The starting design was a 117-residue nanobody directed at a cytoplasmic protein from Myxococcia.

Target sequence: MTRKMLFLVFTDEACRQNHALLYATDLRSKGHDVKVILEGAATGSFRLLDDKESMFSRLFARAKDMGIIAGACKRASGGCATGREDRNVADIVEREGVQMLSDLEGHAGIEAFVRDGYEVVVF

Starting nanobody: QVQLQESGGGLVQAGGSLRLSCAASGSLSSSSYLGWYRQAPGKQRELVAVITSGSTSYADSVKGRFTISRDNAKNTVYLQMDSLRPEDTAVYYCNAFDFSLGLPDYWGQGTQVTVSS

Folding the sequences together gives this model.
């Protein structure tokens, strides 16, 4: 039985982020519908994408190729979690072609996924 | 180190069929993820199909038309493409990875598939 899963990744802890991407790609490879949104402090990890050898970069590229990456929170990508404007993360998100999600007062909303039957898992 | 070589691409009319092959030089475990991806000019690379440990998965756009399969004895993965459409035109890449062994992703050089209307 195939499932629909939405992974919300808030944590900036590297091991948990990498596991979220490992689980997402494994589930997608086995026929499930999986989407990942990066939120909060997790958006800071977009800076790691400049190091193509980092584990995050490798896992992120794989997830992106598989259509798993639904987007990044727009407010968080602009630095709202740090209290400081940080255009570098937002620039990387745009460079990578990752959707900036802002439908909940500048943040990524989840209602559309819930309405479409996605089970929500938070990291 | 694993090397991947695609073959079987070519020009075909819409509604036709092709079978792509990807031969691996080296050993891949049965738990490796083997897949086909494609990239059309000006577009991002996208998943077509993946096979691992007897499970298969497909992009929605090819489900019911394409079949991925694996022959472990020949160390080869196949993509049977039926009912081809012009929008299937792309360079098709073979890919291999394994989460549990920390292996790097391996990519083939690609084989062109062109579907004429």

Residues are numbered sequentially along each chain. All structures and changes in binding came from computation, not experiment.

The nanobody lay across a largely helical surface. CDR1 and CDR2 met target D26 and R28 to K30, while CDR3 reached target L22, T25, D26 and R62. In the framework, Y37, R45 and L47 engaged target D65 and M66. Each variant was built from the best design so far, the incumbent, and compared with it.

Variant 1 combined V50Y, S57D, Y58S and F97W. V50 and S57 had packed on target S29, S57 and the Y58 backbone had hydrogen-bonded to target R28, and F97 had rested on target R62. The predicted effect was to weaken binding greatly. No reliable pose emerged; the larger side chains at 50 and 97 may have crowded the interface.

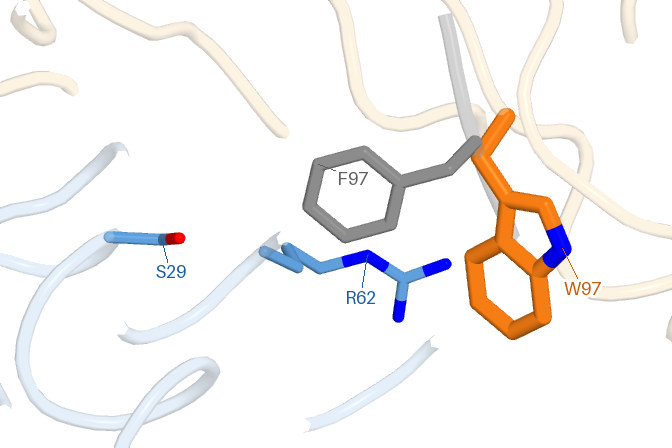
F97W overlaid on the earlier pose near target S29 and R62, with the old side chain gray, the new one orange and target residues blue. Throughout, dashed lines are the polar contacts of just the one model drawn; only those that persist from model to model count as bonds in the text.

Variant 2 carried Y33W, S57N and Y58Q. Y33 had hydrogen-bonded to target D26 and packed on D26 and S29, while S57 and Y58 held target R28. This sequence was predicted to bind far more loosely. Its placement was uncertain, perhaps because asparagine could not reproduce serine's short-reach hydrogen bonds.

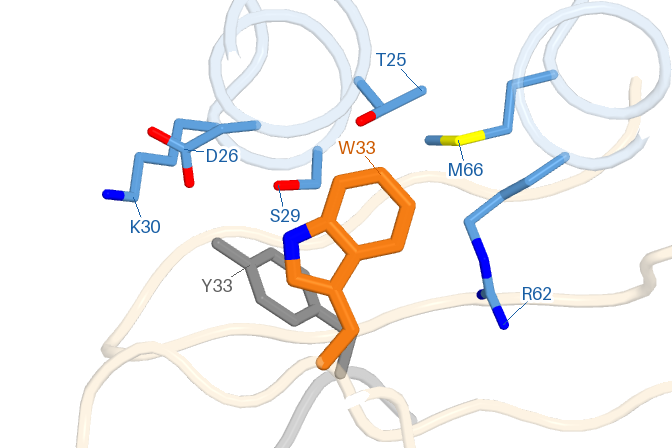
Y33W with target D26, S29, K30 and R62.

Variant 3 introduced Y33D, T52W, Y58D and F97Y, at residues touching target D26 and S29, K30, R28 and R62, respectively. The modelled interface was plausibly much less stable, with no dependable pose. Tryptophan may have been too bulky beside target K30.

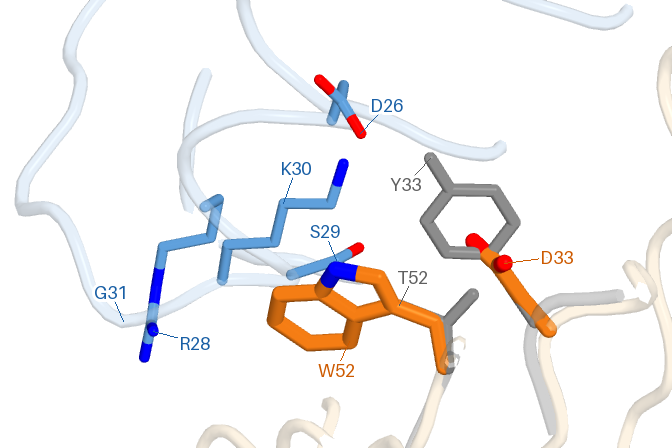
Y33D and T52W overlaid on the earlier pose near target D26, S29 and K30.

Variant 4 joined Y33D to S55L and P104S. Y33 had engaged target D26 and S29, S55 had grazed target K30, and P104 had no lasting contact. Predicted binding fell sharply. No convincing complex formed, and the former contacts did not reveal which mutation was responsible.

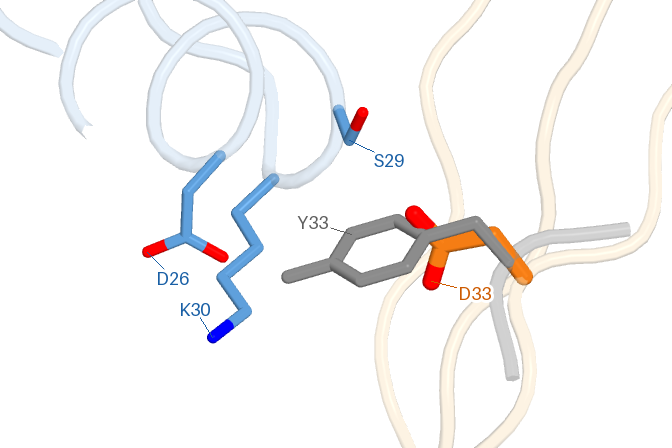
Y33D overlaid on the earlier pose near target D26, S29 and K30.

Variant 5 comprised Y33D, T52S, G102S and L103S. Y33 had lain against target D26 and S29, and T52 against target K30; G102 and L103 had no steady partner. This sequence was predicted to bind more tightly and became the incumbent, carrying all four mutations forward.

Binder D33 now formed a salt bridge with target R62, while S52 only brushed target S29 and K30, and S55 packed on K30. S102 stayed free, but the backbones of L101 and S103 hydrogen-bonded to target R58, and L101 packed on target M55. F99 and D105 both left target R62, with D105 now pairing with target R58. Giving each arginine an acidic partner plausibly helped, although Y33D had also appeared in two losing variants and could not be credited alone.

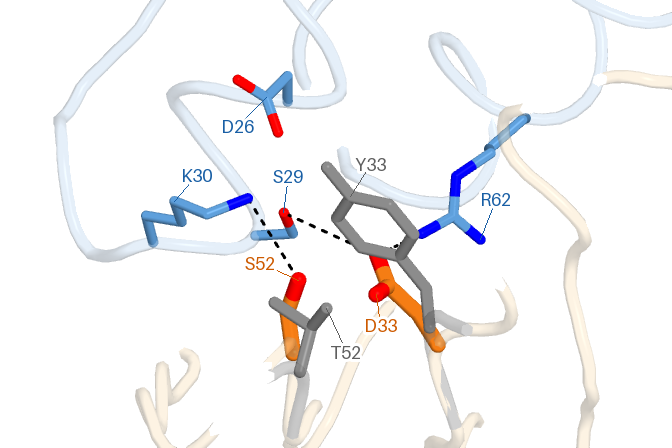
Y33D and T52S with target D26, S29, K30 and R62.

Variant 6 applied V50F, S57R and F97L to the new incumbent, in which V50 touched target S29, S57 held target R28 and S29, and F97 covered target R62. The modelled interface was plausibly far less stable and had no settled pose. Arginine at 57 would have brought bulk and like charge close to target R28.

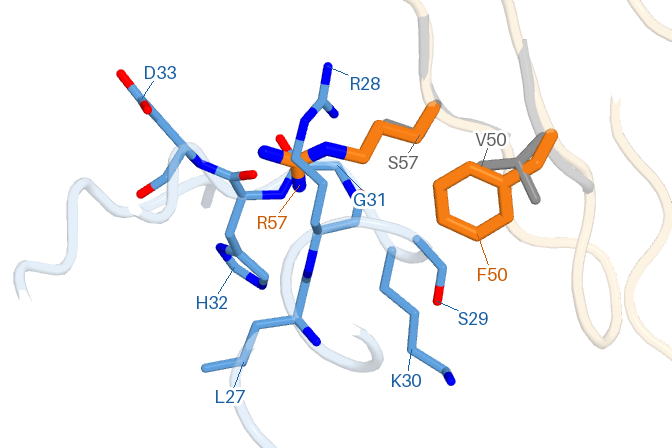
S57R and V50F overlaid on the earlier pose near target R28, S29 and K30.

Variant 7 contained S57T, A59N and D105K. S57 had hydrogen-bonded to target R28, which A59 skimmed, and D105 had paired with target R58. The computed effect was a severe weakening of binding, without a trustworthy pose. Lysine at 105 probably turned an attraction into a repulsion.

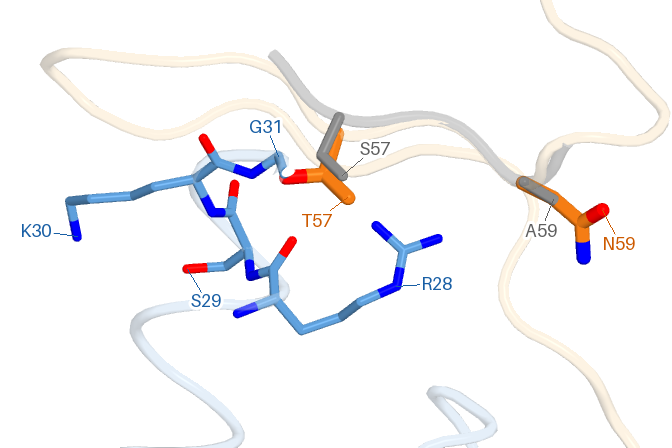
S57T and A59N overlaid on the earlier pose near target R28 and S29.

Variant 8 altered CDR3 through F97Y, F99S, L101S and S103K. F97 had packed on target R62, F99 on target L22, T25 and D26, and L101 on target M55 and L59; the L101 and S103 backbones had bonded to target R58. Much looser binding was predicted, and the pose was unresolved. Serine at 101 may have forfeited useful nonpolar packing.

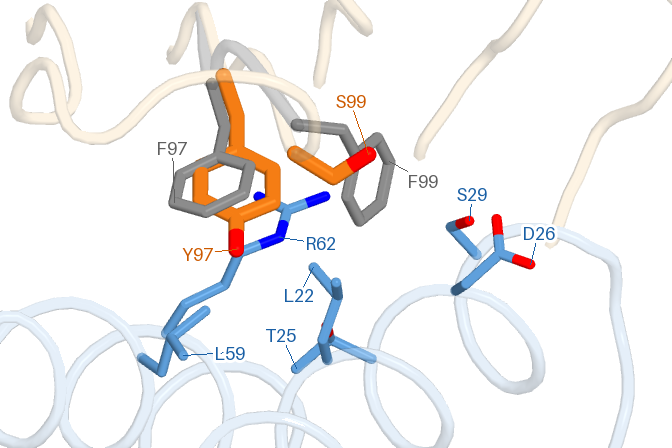
F97Y and F99S overlaid on the earlier pose near target L22, D26 and R62.

Variant 9 brought together S52T, S55R and P104N. S52 had lightly touched target S29 and K30, S55 had packed on K30, and P104 had grazed target R58. The predicted interface was much less stable, with no clear placement. Arginine at 55 may have been repelled by target K30.

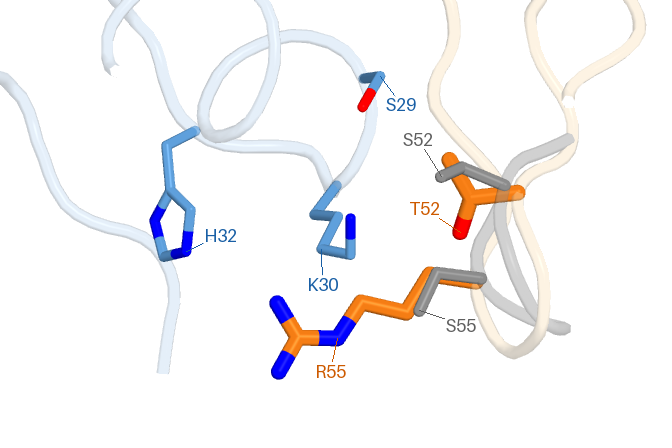
S55R and S52T overlaid on the earlier pose near target S29 and K30.

Variant 10 combined S52T, S57D, F99Y and P104N. S52 and S57 had met the target stretch from R28 to K30, F99 had covered target L22, T25 and D26, and P104 had brushed target R58. The mutations greatly weakened predicted binding and left no reliable pose. Although opposite in charge to target R28, aspartate at 57 could not donate serine's hydrogen bond to that residue's backbone, a possible cost.

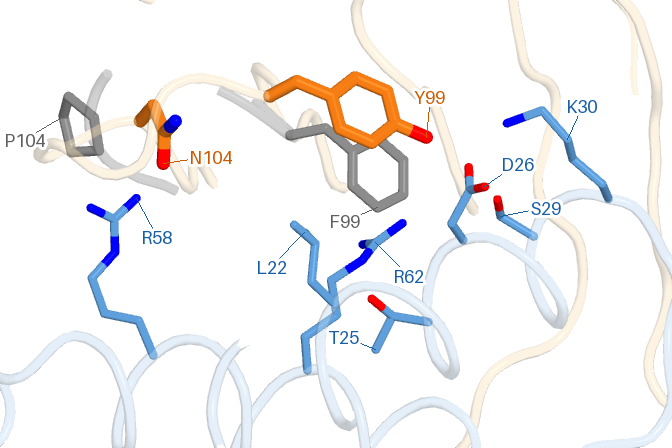
F99Y and P104N overlaid on the earlier pose near target L22, D26 and R58.

Variant 11 carried F97W, F99I and D105N, at residues that had contacted target R62, the L22/T25/D26 patch and R58, respectively. The sequence was expected to bind far more loosely, and its orientation was uncertain. Asparagine kept aspartate's shape but not its charge, presumably sacrificing the salt bridge.

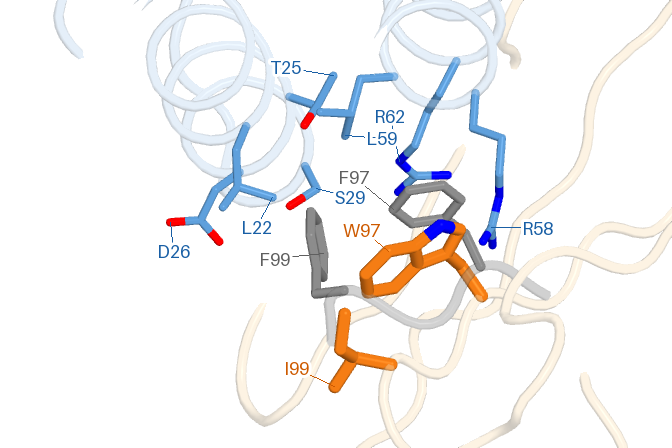
F99I and F97W overlaid on the earlier pose near target L22, D26 and R62.

Variant 12 introduced S55M, Y58W, F99Y and L101E. S55 had touched target K30, the Y58 backbone target R28, F99 the patch around target L22, and L101 target M55, R58 and L59. The computed interface was plausibly much less stable, with no credible pose. Glutamate probably suited the nonpolar M55 and L59 poorly.

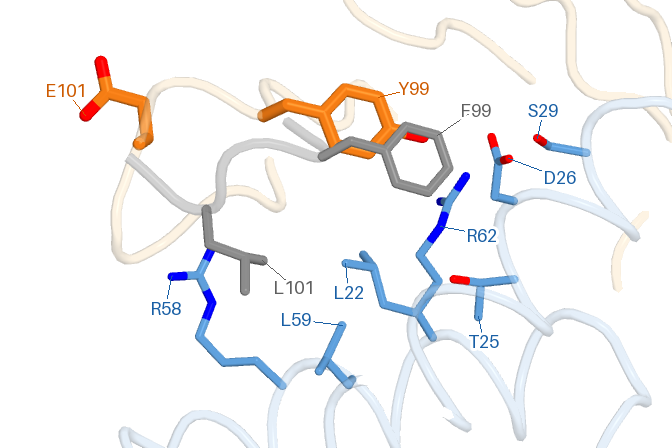
F99Y and L101E overlaid on the earlier pose near target L22, R58 and L59.

Variant 13 comprised S52R, L101I, P104F and D105F. S52 had skimmed target S29 and K30, L101 had packed on target M55 and L59, and P104 and D105 had met target R58. Predicted binding dropped steeply, and no pose was dependable. Removing the acid at 105 and adding a positive charge beside target K30 could both have contributed.

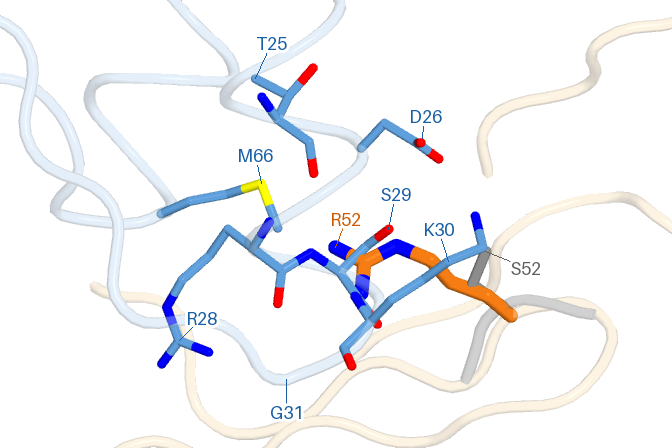
S52R overlaid on the earlier pose near target S29 and K30.

Variant 14 joined the reversion D33Y to V50N, F99T and L101E. Binder D33 had paired with target R62, while V50, F99 and L101 had packed around target S29, L22 and M55, respectively. This sequence was predicted to bind much more loosely and found no convincing placement. It gave up a salt bridge and put a charge on a nonpolar contact, either of which might explain the loss.

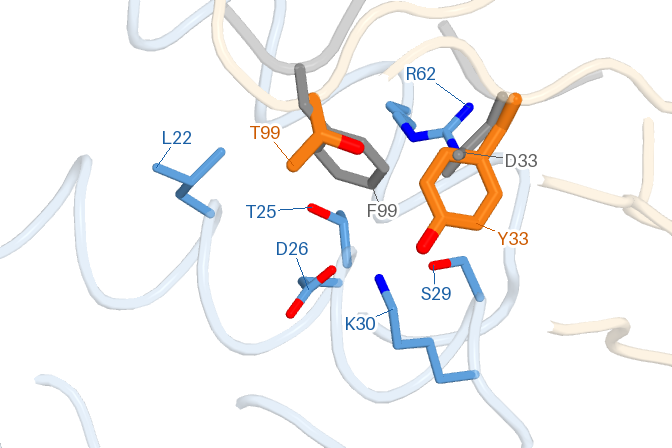
F99T and D33Y overlaid on the earlier pose near target L22, D26 and R62.

Variant 15 contained S57Q, Y58V and D105Y. S57 and the Y58 backbone had hydrogen-bonded to target R28, and D105 had paired with target R58. The modelled interface was far less stable, its pose unresolved. The grip on both arginines may have suffered.

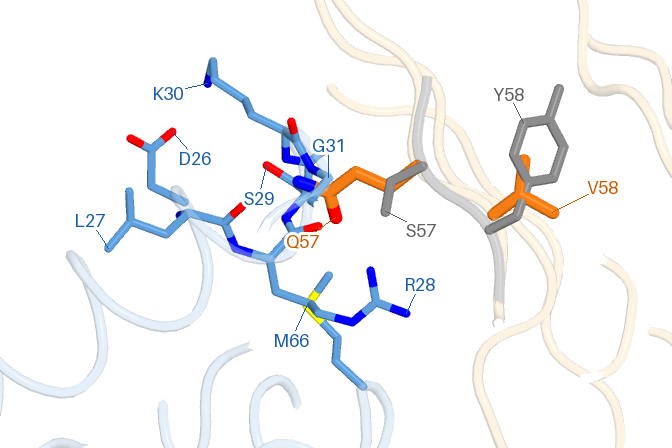
S57Q and Y58V overlaid on the earlier pose near target R28 and S29.

Variant 16 brought S57D, A59V, S103E and P104R. S57 had bonded to target R28 and the S103 backbone to target R58, with A59 and P104 grazing those respective arginines. The predicted effect was to weaken binding greatly, leaving no settled pose. Losing the hydroxyl at 57 and placing arginine near target R58 were both plausible causes.

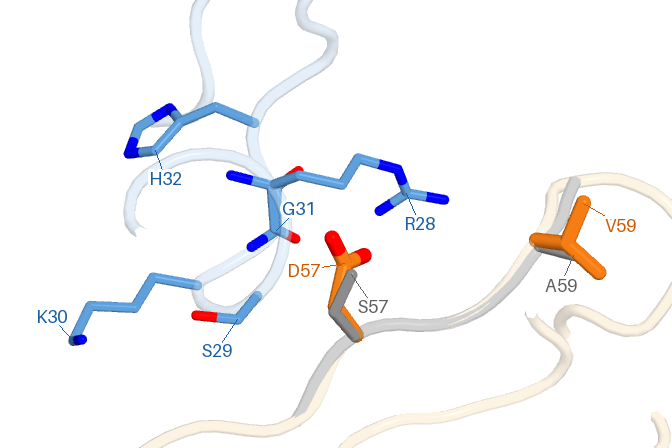
S57D and A59V overlaid on the earlier pose near target R28 and S29.

Variant 17 combined S55Y, Y58F and F99Y, at residues that had touched target K30, R28 and the L22/T25/D26 patch, respectively. Far looser binding was predicted, with no trustworthy pose. Two changes were conservative, leaving the added bulk at 55 a suspect, though the contacts did not settle this.

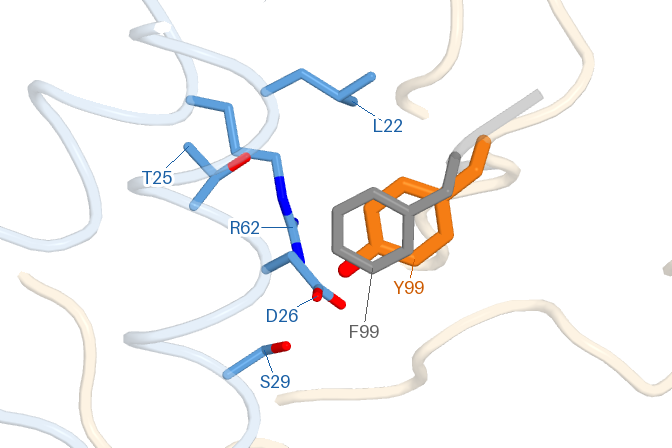
F99Y overlaid on the earlier pose near target L22, T25 and D26.

Variant 18 carried Y58W, A59N, F97L and S103D. The Y58 backbone and A59 had met target R28, F97 had packed on target R62, and the S103 backbone had bonded to target R58. The computed interface was plausibly much less stable, and its placement was uncertain. Leucine may have covered the arginine less well than a flat ring.

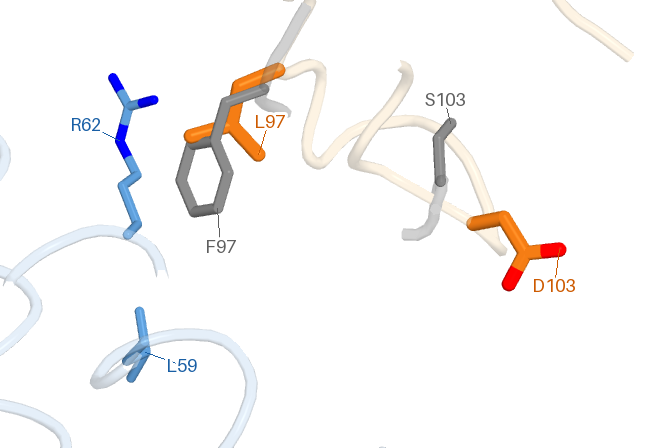
F97L and S103D overlaid on the earlier pose near target L59 and R62.

Variant 19 introduced S53G, Y58R and F99T. S53 had no lasting contact, the Y58 backbone had bonded to target R28, and F99 had packed on target L22, T25 and D26. These mutations strengthened predicted binding, and all three were retained.

G53 remained free, and binder R58 kept the backbone hydrogen bond to target R28. T99 only grazed target L22, while S52 gained a hydrogen bond to target S29. CDR2 may have settled more closely, but no mutation was tested alone. The ring at 99 was evidently dispensable here, suggesting that variant 14 had suffered from its other changes.

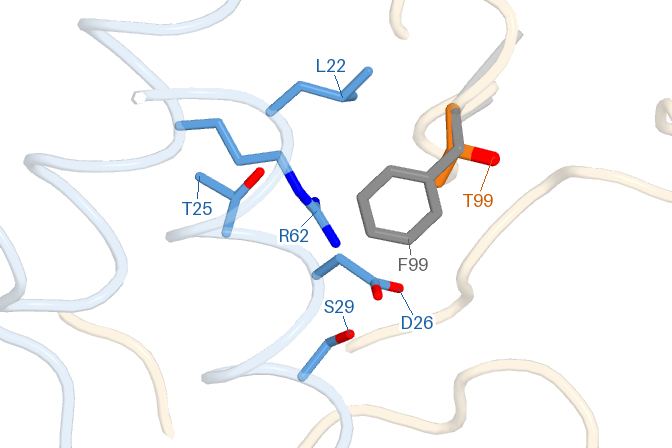
F99T with target L22, T25, D26, S29 and R62.

Variant 19 was the best design overall, with a confidently modelled interface and far stronger predicted binding than the start. It carried Y33D, T52S, S53G, Y58R, F99T, G102S and L103S.

Final nanobody: QVQLQESGGGLVQAGGSLRLSCAASGSLSSSSDLGWYRQAPGKQRELVAVISGGSTSRADSVKGRFTISRDNAKNTVYLQMDSLRPEDTAVYYCNAFDTSLSSPDYWGQGTQVTVSS

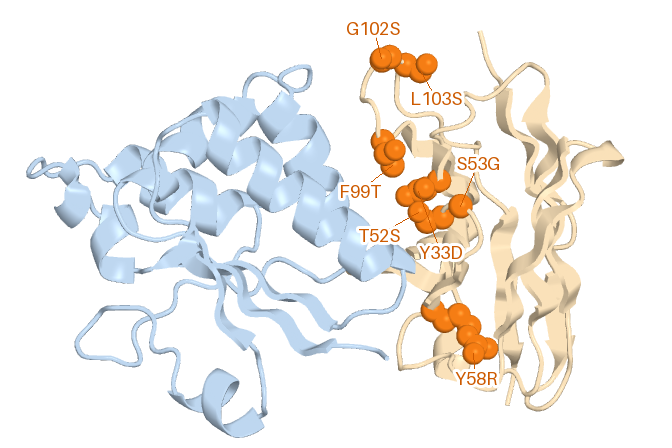
The final complex, with the target pale blue, the binder pale orange and side chains differing from the start as orange spheres.

The predictions favored a binder that met this target's charges with opposite ones: D33 for target R62, D105 for target R58, and framework R45 for target D65. Against target R28 to K30, they favored small side chains, with serines at 52, 55 and 57 and valine at 50. Nonpolar packing came from F97 on target R62, L101 on target M55 and L59, and framework Y37 and L47 on target D65 and M66. Binder positions 47, 58, 101 and 103 added backbone hydrogen bonds, although this did not make their side chains freely interchangeable.

Because mutations always came in groups, the cautions remain inferences. The predictions argued against bulk at 50, 52 and 55, replacing S57 or F97, polar side chains at 101, and losing the negative charge at 105.